The target was an archaeal Tox-PL-2 domain-containing protein, possibly a single domain of it.

Target sequence: MKPDCYKCDYKRDIPGNANIACHHPAFKDIHNNPMAEIMGIFASVGRVSPIQIHTDGIKVVGNAHGIKNGWFNHPLSFDPTWLDACNGFKGLKVIKK

Starting binder sequence: PSLADYRRLERILRRIAQKIAKKYGVSDREMKRAERRAMKIFKKMSFKQQENVLAMLLFSLAGIPFSWNEVTKKTYTIEQLEEMLRKVQ

Predicted complex (target, then binder):
Amino acid sequence: MKPDCYKCDYKRDIPGNANIACHHPAFKDIHNNPMAEIMGIFASVGRVSPIQIHTDGIKVVGNAHGIKNGWFNHPLSFDPTWLDACNGFKGLKVIKK
Amino acid sequence: PSLADYRRLERILRRIAQKIAKKYGVSDREMKRAERRAMKIFKKMSFKQQENVLAMLLFSLAGIPFSWNEVTKKTYTIEQLEEMLRKVQ
């Protein structure tokens, strides 16, 4: 079963946006970094400027359709619907039933 | 790094913005606003950070996956960045 990022301890809401951010510790140097801010500016121009940032310490696989359409700009701004896999989920309980 | 080196990196950022606008059909007005916002941040970054973010943008534009940790550990020369820019459509 895919982890549900809406229930992950690393989820962070983005004010005024249905998308969320991921603050897994592997991304700690990315959030609040001016480089990531520039990447985010260009990711937001046009609906199809796809940007996903990868880092050591976590494996995240986004759905190709979501990435292509700019709906999965992980970890900065993404719709969890387009998550295909993640090995960094943290929560007290995961409902799989 | 010389003043000329900084100006070369700024030109690369502007050229990247132009290529993004062409590839994704972004209007000149929208792209100019984005470029202005990005340039303001870019000019305040260290030279190393400027080189790193240009490399990340170029990898993204080329559709080449990259790791934040790998990019931030490497040194990209201006000549390498210009070559990458030329090879991207």
């Amino acid at each position: 079963m895919k982890p549900d990022c809406y229930k992950c301890d690393y989820k962070r809401d983005i004010p005024g946006n249905a998308n969320i951010a991921c603050h897994h510790p592997a991304f700690k140097d990315i959030h609040n970094n001016p480089m990531a801010e520039i990447m985010g500016i260009f990711a937001s121009v046009g609906r199809v400027s796809p940007i996903q940032i990868h880092t050591d310490g976590i494996k995240v696989v986004g759905n190709a359709h979501g990435i292509k359409n700019g709906w999965f700009n992980h970890p900065l701004s993404f719709d969890p619907t387009w998550l295909d896999a993640c090995n960094g989920f943290k929560g007290l309980k995961v409902i799989k039933k | 790094p010389s003043l000329a080196d900084y100006r070369r990196l700024e030109r690369i950022l502007r050229r990247i913005a132009q290529k993004i606008a062409k590839k994704y059909g972004v209007s000149d007005r929208e792209m100019k606003r984005a470029e202005r916002r990005a340039m303001k941040i870019f000019k305040k970054m260290s030279f190393k950070q400027q080189e790193n973010v240009l490399a990340m943008l170029l990898f993204s534009l080329a559709g080449i996956p990259f790791s934040w940790n790998e990019v931030t550990k490497k040194t990209y020369t201006i000549e390498q960045l210009e070559e990458m820019l030329r090879k991207v459509q």

All structures and binding effects here were computational predictions, not experimental measurements.

## Mutant 1

In silico, the affinity of Arg37Tyr/Met45Trp/Asn52His fell far below that of the starting sequence, which remained the working design. Binder Arg37 in helix 2 had touched target Ile41, loop residue Met45 had rested against target Pro34, Met35 and Ile38, and Asn52 in helix 3 had grazed target Met35. The mutant could not be placed reliably on the target, so the cause was unclear.

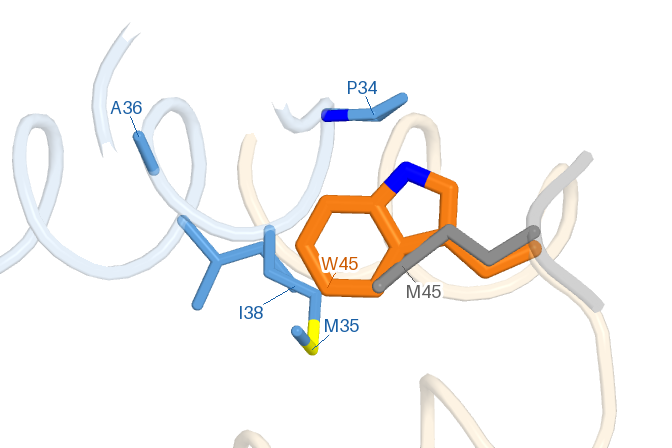
Met45Trp near target Pro34, Met35 and Ile38, with the old side chain gray, the new one orange and target residues blue. These views use one predicted model apiece and draw its polar contacts as dashes; a bond that most other predictions lack is treated as absent in the text.

## Mutant 2

The binder with Ala38Val was predicted to be a hit comparable to the working design. This helix 2 position already met target Ile38 and Phe42, and the larger valine also reached target Ile41. The extra hydrophobic contact brought no evident advantage, and the mutation was set aside.

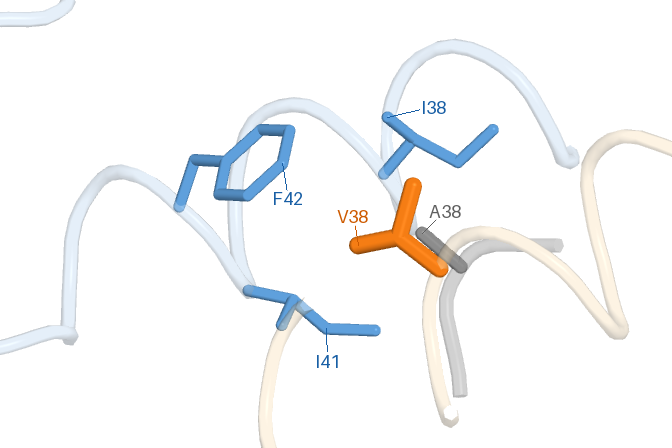
Ala38Val beside target Ile38, Ile41 and Phe42.

## Mutant 3

Met31Pro registered essentially no change in predicted binding and was not kept. In helix 2, methionine had spanned target Phe42 and Val45, while the compact proline reached only Val45. Binder Val26 also lost target Val45, so these contacts appeared dispensable.

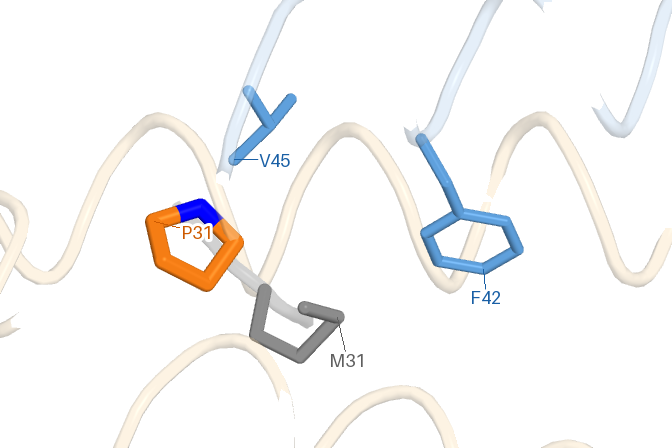
Met31Pro beside target Phe42 and Val45.

## Mutant 4

The Gly63Tyr form was modelled to grip the target about as tightly as the working design. The loop glycine had no lasting contact, whereas tyrosine lay against target Ser49 and Pro50. Binder Phe66 gained target Ile53 and binder Asn69 lost its packing with target Asp56. The glycine stayed.

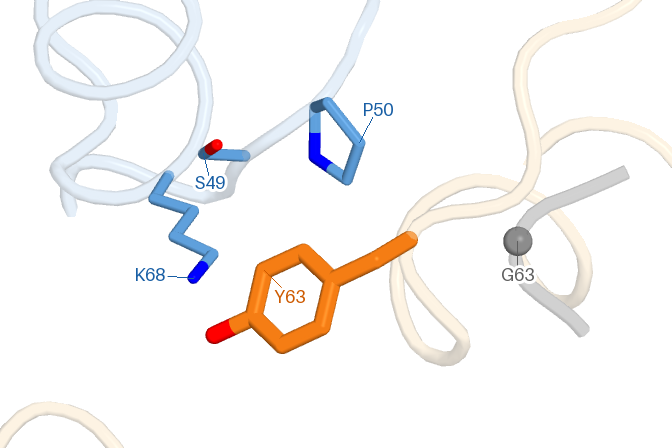
Gly63Tyr with target Ser49, Pro50 and Lys68.

## Mutant 5

Ala34Pro was binding-neutral in the prediction and was not adopted. The helix 2 alanine had only brushed target Ile41 and Val45, and proline settled against Val45. A small nonpolar side chain seemed sufficient there.

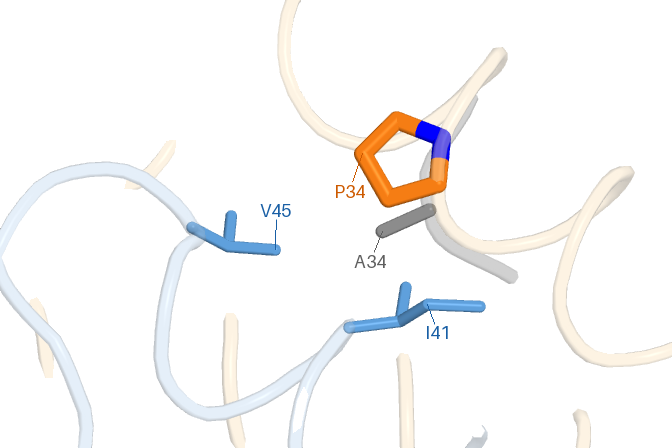
Ala34Pro near target Ile41 and Val45.

## Mutant 6

Given Met31Pro/Met45Leu/Gly63Tyr, the binder was expected to bind much as before, and the working design stood. Binder Pro31 again kept only target Val45, while Tyr63 met target Pro50 and Lys68. Binder Leu45 held target Pro34 but lost Met35 and Ile38, suggesting that methionine's full reach was not essential in this combination.

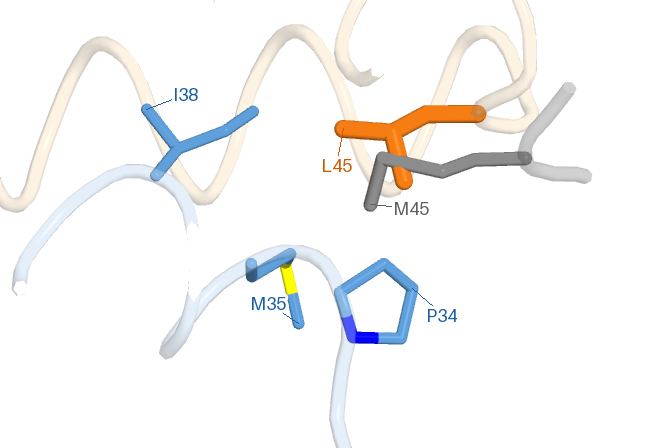
Met45Leu beside target Pro34, Met35 and Ile38.

## Mutant 7

In silico, the affinity of Ile20Gly/Met31Pro/Ala38Val improved, and this mutant became the working design. Binder Ile20 in helix 1 had touched target Phe42, whereas glycine only skimmed target Gly46 and Arg47. Binder Val38 met target Ile38, Ile41 and Phe42.

Target Arg47 now lay against binder Ala21 and Pro31 and formed a salt bridge with binder Glu35, which also gained target Phe42. Trimming positions 20 and 31 may have made room for the arginine. Met31Pro and Ala38Val had each been neutral alone, and Ile20Gly was never isolated, so the gain belonged to the combination.

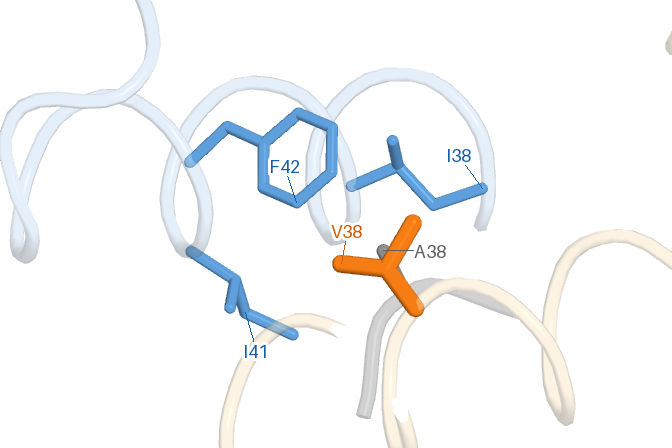
Ala38Val against target Ile38, Ile41 and Phe42.

## Mutant 8

The binder with Ile64Glu was a stronger predicted hit and replaced the working design. Both old and new loop residues scarcely reached target Ile51. Nearby, however, binder Ser60 gained target Ile51, and binder Phe66 gained target Ile53 and a backbone hydrogen bond with target His54. Exchanging a little-used hydrophobic side chain for a water-loving one may have helped the loop settle against the target.

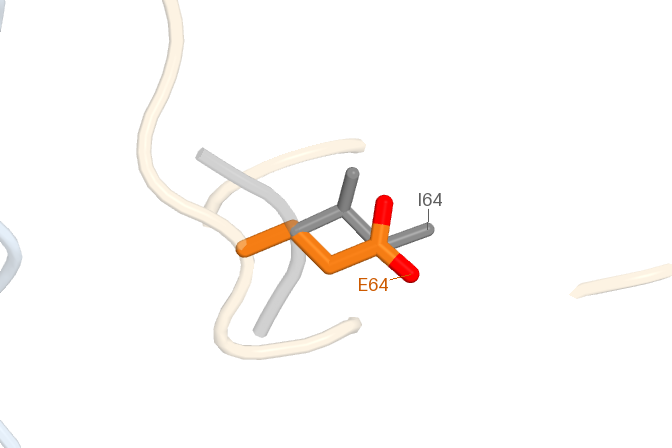
Ile64Glu, with no target residue close enough to draw.

## Mutant 9

Ala17Leu/Ile41Met/Ser60Tyr marked a large regression in predicted binding and was dropped. Binder Leu17 in helix 1 kept target Phe42, and Met41 in helix 2 added target Pro34 and Ile41. In helix 3, Ser60 had fitted against target Val48 and Ile51, its backbone hydrogen-bonded to that of target Ser49. Tyrosine lost this arrangement and turned to target Met39 and Phe42. The added bulk may have shifted the binder, though no single mutation could be blamed.

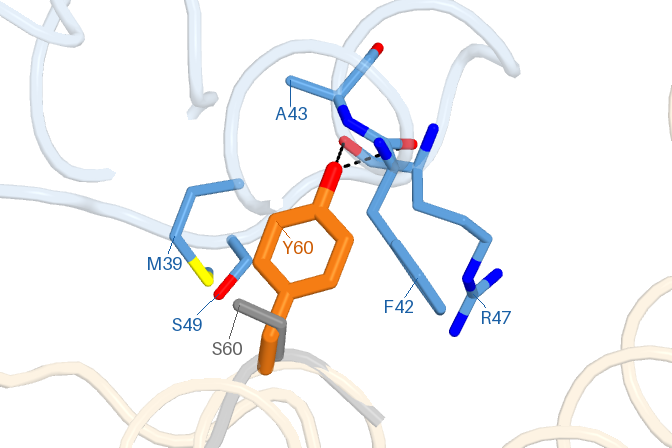
Ser60Tyr near target Met39, Phe42 and Ser49, with the old binder laid onto the new pose.

## Mutant 10

The Tyr24His/Asn52Ser/Phe66His form was modelled to grip far less tightly, and it was discarded. At position 24 in helix 1, histidine kept target Val48 but traded Ser49 for Gly46. Binder position 52 remained marginal. Binder Phe66 had nestled among target Met39, Ile51 and Ile53, and His66 lost that packing along with the backbone bond to target His54. A polar ring plausibly suited this greasy patch poorly.

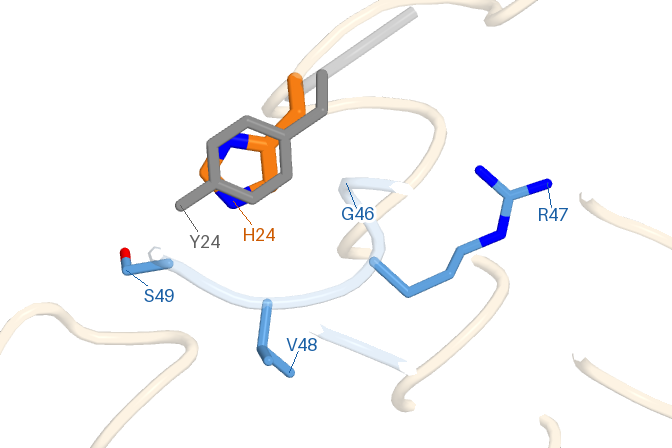
Tyr24His beside target Gly46, Arg47, Val48 and Ser49.

## Mutant 11

Gly63Tyr, tried on the current working design, was computed to be binding-neutral. Glycine had lightly touched target Ser49 and Ile51, and tyrosine rested on Ser49. As before, a ring in this loop added contact without a clear benefit and was not kept.

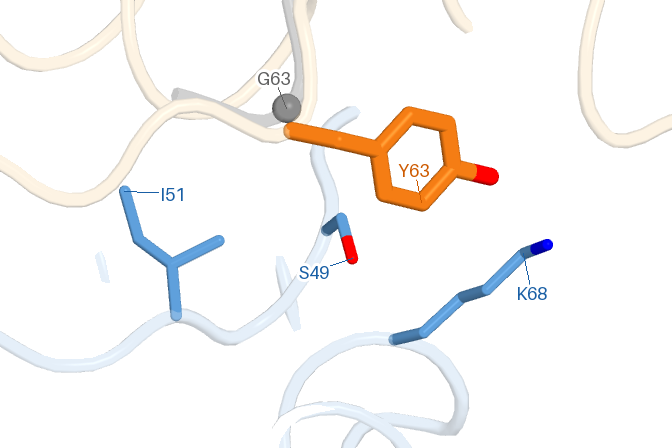
Gly63Tyr with target Ser49, Ile51 and Lys68.

## Mutant 12

With Gln80Glu, the binder was expected to bind no differently. Neither residue at this helix 5 position made sustained contact with the target, which probably explained the indifference to charge. Glutamine was retained.

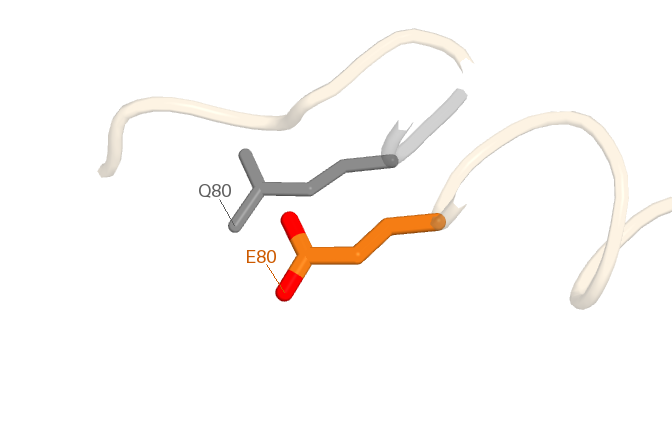
Gln80Glu, with no target residue near enough to be shown.

## Mutant 13

In silico, the affinity of Glu35Leu/Phe66Leu/Asn69Phe declined steeply, and the working design stood. Binder Leu35 in helix 2 could not form the salt bridge to target Arg47. Binder Leu66 kept the backbone bond to target His54 but lost the hydrophobic packing. In helix 4, Phe69 still touched target Asp56 but gave up asparagine's hydrogen bonds to target Thr55 and the Asp56 backbone. Any of these losses could have contributed.

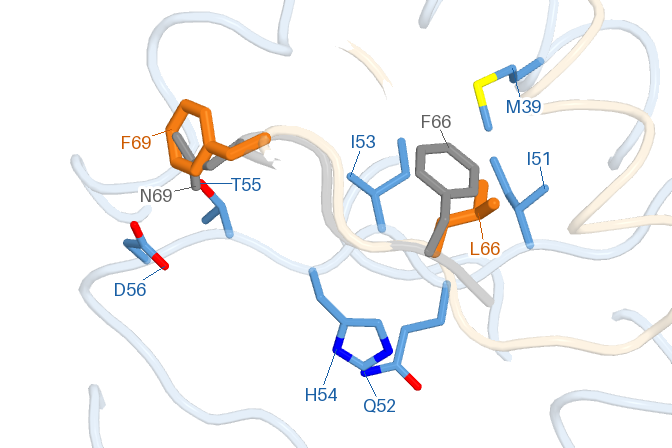
Phe66Leu and Asn69Phe along target Met39, Ile51, Ile53, His54, Thr55 and Asp56.

## Mutant 14

The binder with Ile41Val/Phe42Met/Ser67Gly was a much weaker predicted hit and was not pursued. In helix 2, Val41 kept target Glu37 and Ile38 and added Pro34, while Met42 kept target Ile38. Loop position 67 still only grazed target His54. These local contacts did not explain the drop, although salt bridges disappeared elsewhere, from binder Glu35 to target Arg47 and from binder Arg37 to target Glu37.

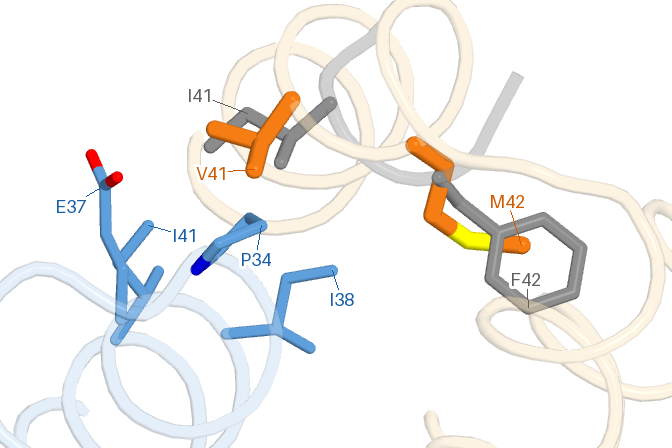
Ile41Val and Phe42Met facing target Pro34, Glu37, Ile38 and Ile41.

## Mutant 15

The reversion Val38Ala was a step back in predicted binding, so valine stayed. Alanine kept target Ile41 and Phe42 but lost Ile38, and binder Glu35 slipped off target Phe42. Since valine had been neutral in the starting sequence, its better filling of this hydrophobic site apparently mattered only alongside the other retained mutations.

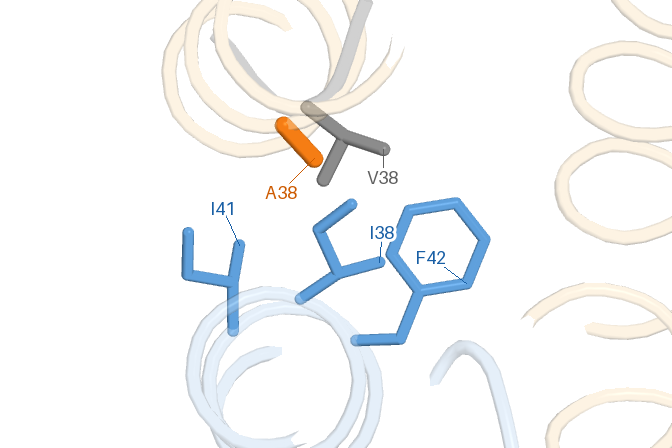
Val38Ala beside target Ile38, Ile41 and Phe42.

## Mutant 16

The Ala34Tyr form was modelled to grip the target much less tightly and was rejected. Tyrosine touched target Val45 as alanine had, but neighboring binder Glu35 lost both target Phe42 and the salt bridge to Arg47. Proline had been tolerated here in the starting sequence, so the large ring probably crowded a site suited to compact residues.

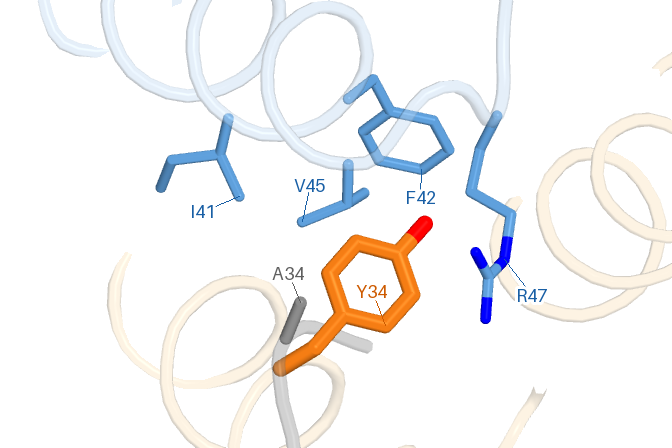
Ala34Tyr among target Ile41, Phe42, Val45 and Arg47.

## Mutant 17

Met56Phe was a large predicted loss for binding and was not carried forward. Both side chains at this helix 3 position met target Met35 and Met39. However, binder Phe66 lost target Ile53 and its backbone bond to His54, and binder Met45 lost target Ile38. The rigid ring may have displaced neighbors that flexible methionine had accommodated.

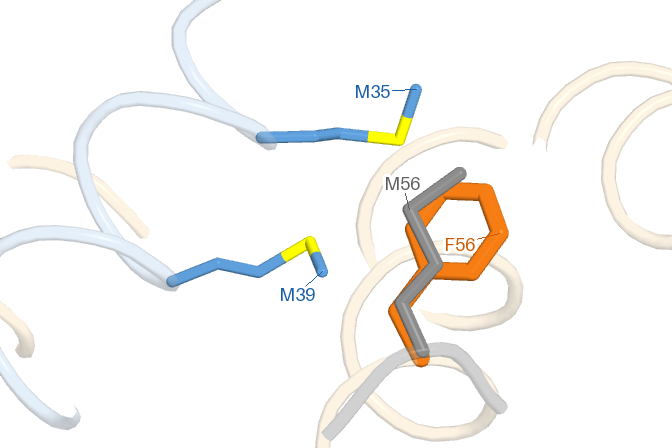
Met56Phe against target Met35 and Met39.

## Mutant 18

Given Gly20Glu/Tyr24Asn/Met56Ile, the binder was expected to bind far worse, and the working design was unchanged. Binder Glu20 reached target Val48, Asn24 exchanged target Val48 and Ser49 for Arg47, and Ile56 kept target Met39 but lost Met35. Target Arg47 parted from binder Ala21 and Glu35. Refilling position 20 may have displaced the arginine, but the effects were not separated.

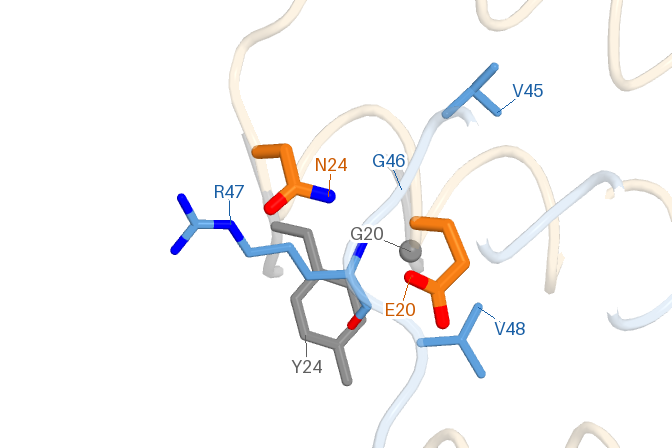
Tyr24Asn and Gly20Glu near target Val45, Gly46, Arg47 and Val48, with the old binder laid onto the new pose.

## Mutant 19

In silico, the affinity of Phe66Leu fell sharply, and phenylalanine was retained. Leucine preserved the loop's contacts with target Ile51 and Ile53 and the backbone bond to His54, but no longer reached target Met39. Hydrophobicity alone thus seemed insufficient without the ring's breadth. This mutation could by itself have accounted for the decline of mutant 13.

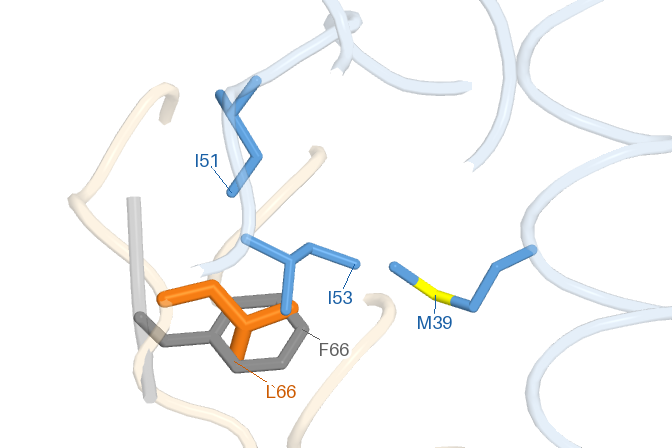
Phe66Leu beside target Met39, Ile51 and Ile53.

## The final design

The best design was mutant 8, carrying Ile20Gly/Met31Pro/Ala38Val/Ile64Glu. It was predicted to bind far better than the starting sequence, with a confidently modelled interface.

Final binder sequence: PSLADYRRLERILRRIAQKGAKKYGVSDREPKRAERRVMKIFKKMSFKQQENVLAMLLFSLAGEPFSWNEVTKKTYTIEQLEEMLRKVQ

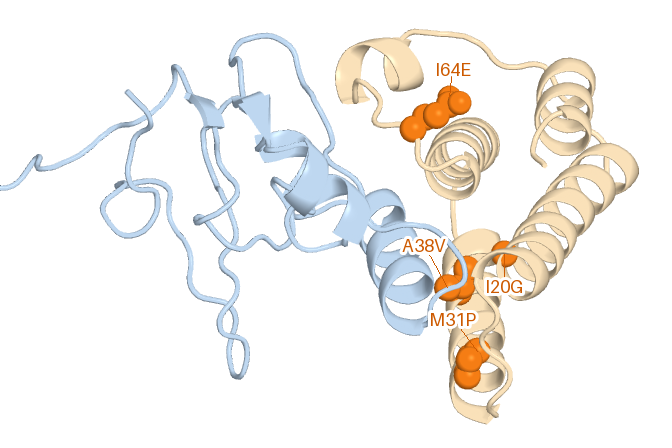
The final complex, with the target pale blue, the binder pale orange and side chains that differ from the start as orange spheres.

The predictions favored close hydrophobic cover of the target helix bearing Met35, Ile38, Met39, Ile41, Phe42 and Val45. Single mutations supported valine at binder position 38, a compact residue at 34, flexible methionine at 56, and phenylalanine at 66 to span target Met39, Ile51 and Ile53. They also favored glutamate over isoleucine at binder position 64, apparently through an indirect effect.

With less direct support, the models favored small residues at binder positions 20, 31 and 60, Tyr24 against target Val48 and Ser49, and an acidic residue at 35 to pair with target Arg47. Binder Asn69 supplied hydrogen bonds to target Thr55 and Asp56. Binder Trp68, never mutated, covered target Ile30, Met35 and Ile53 and joined Phe66 in backbone bonding to target His54.

Added bulk at binder position 63 and added charge at 80 offered no predicted benefit. The changes to avoid were large rings at binder positions 34 and 56, smaller side chains at 38 and 66, and probably anything that disturbed the salt bridge to target Arg47 or the backbone pairing with target His54.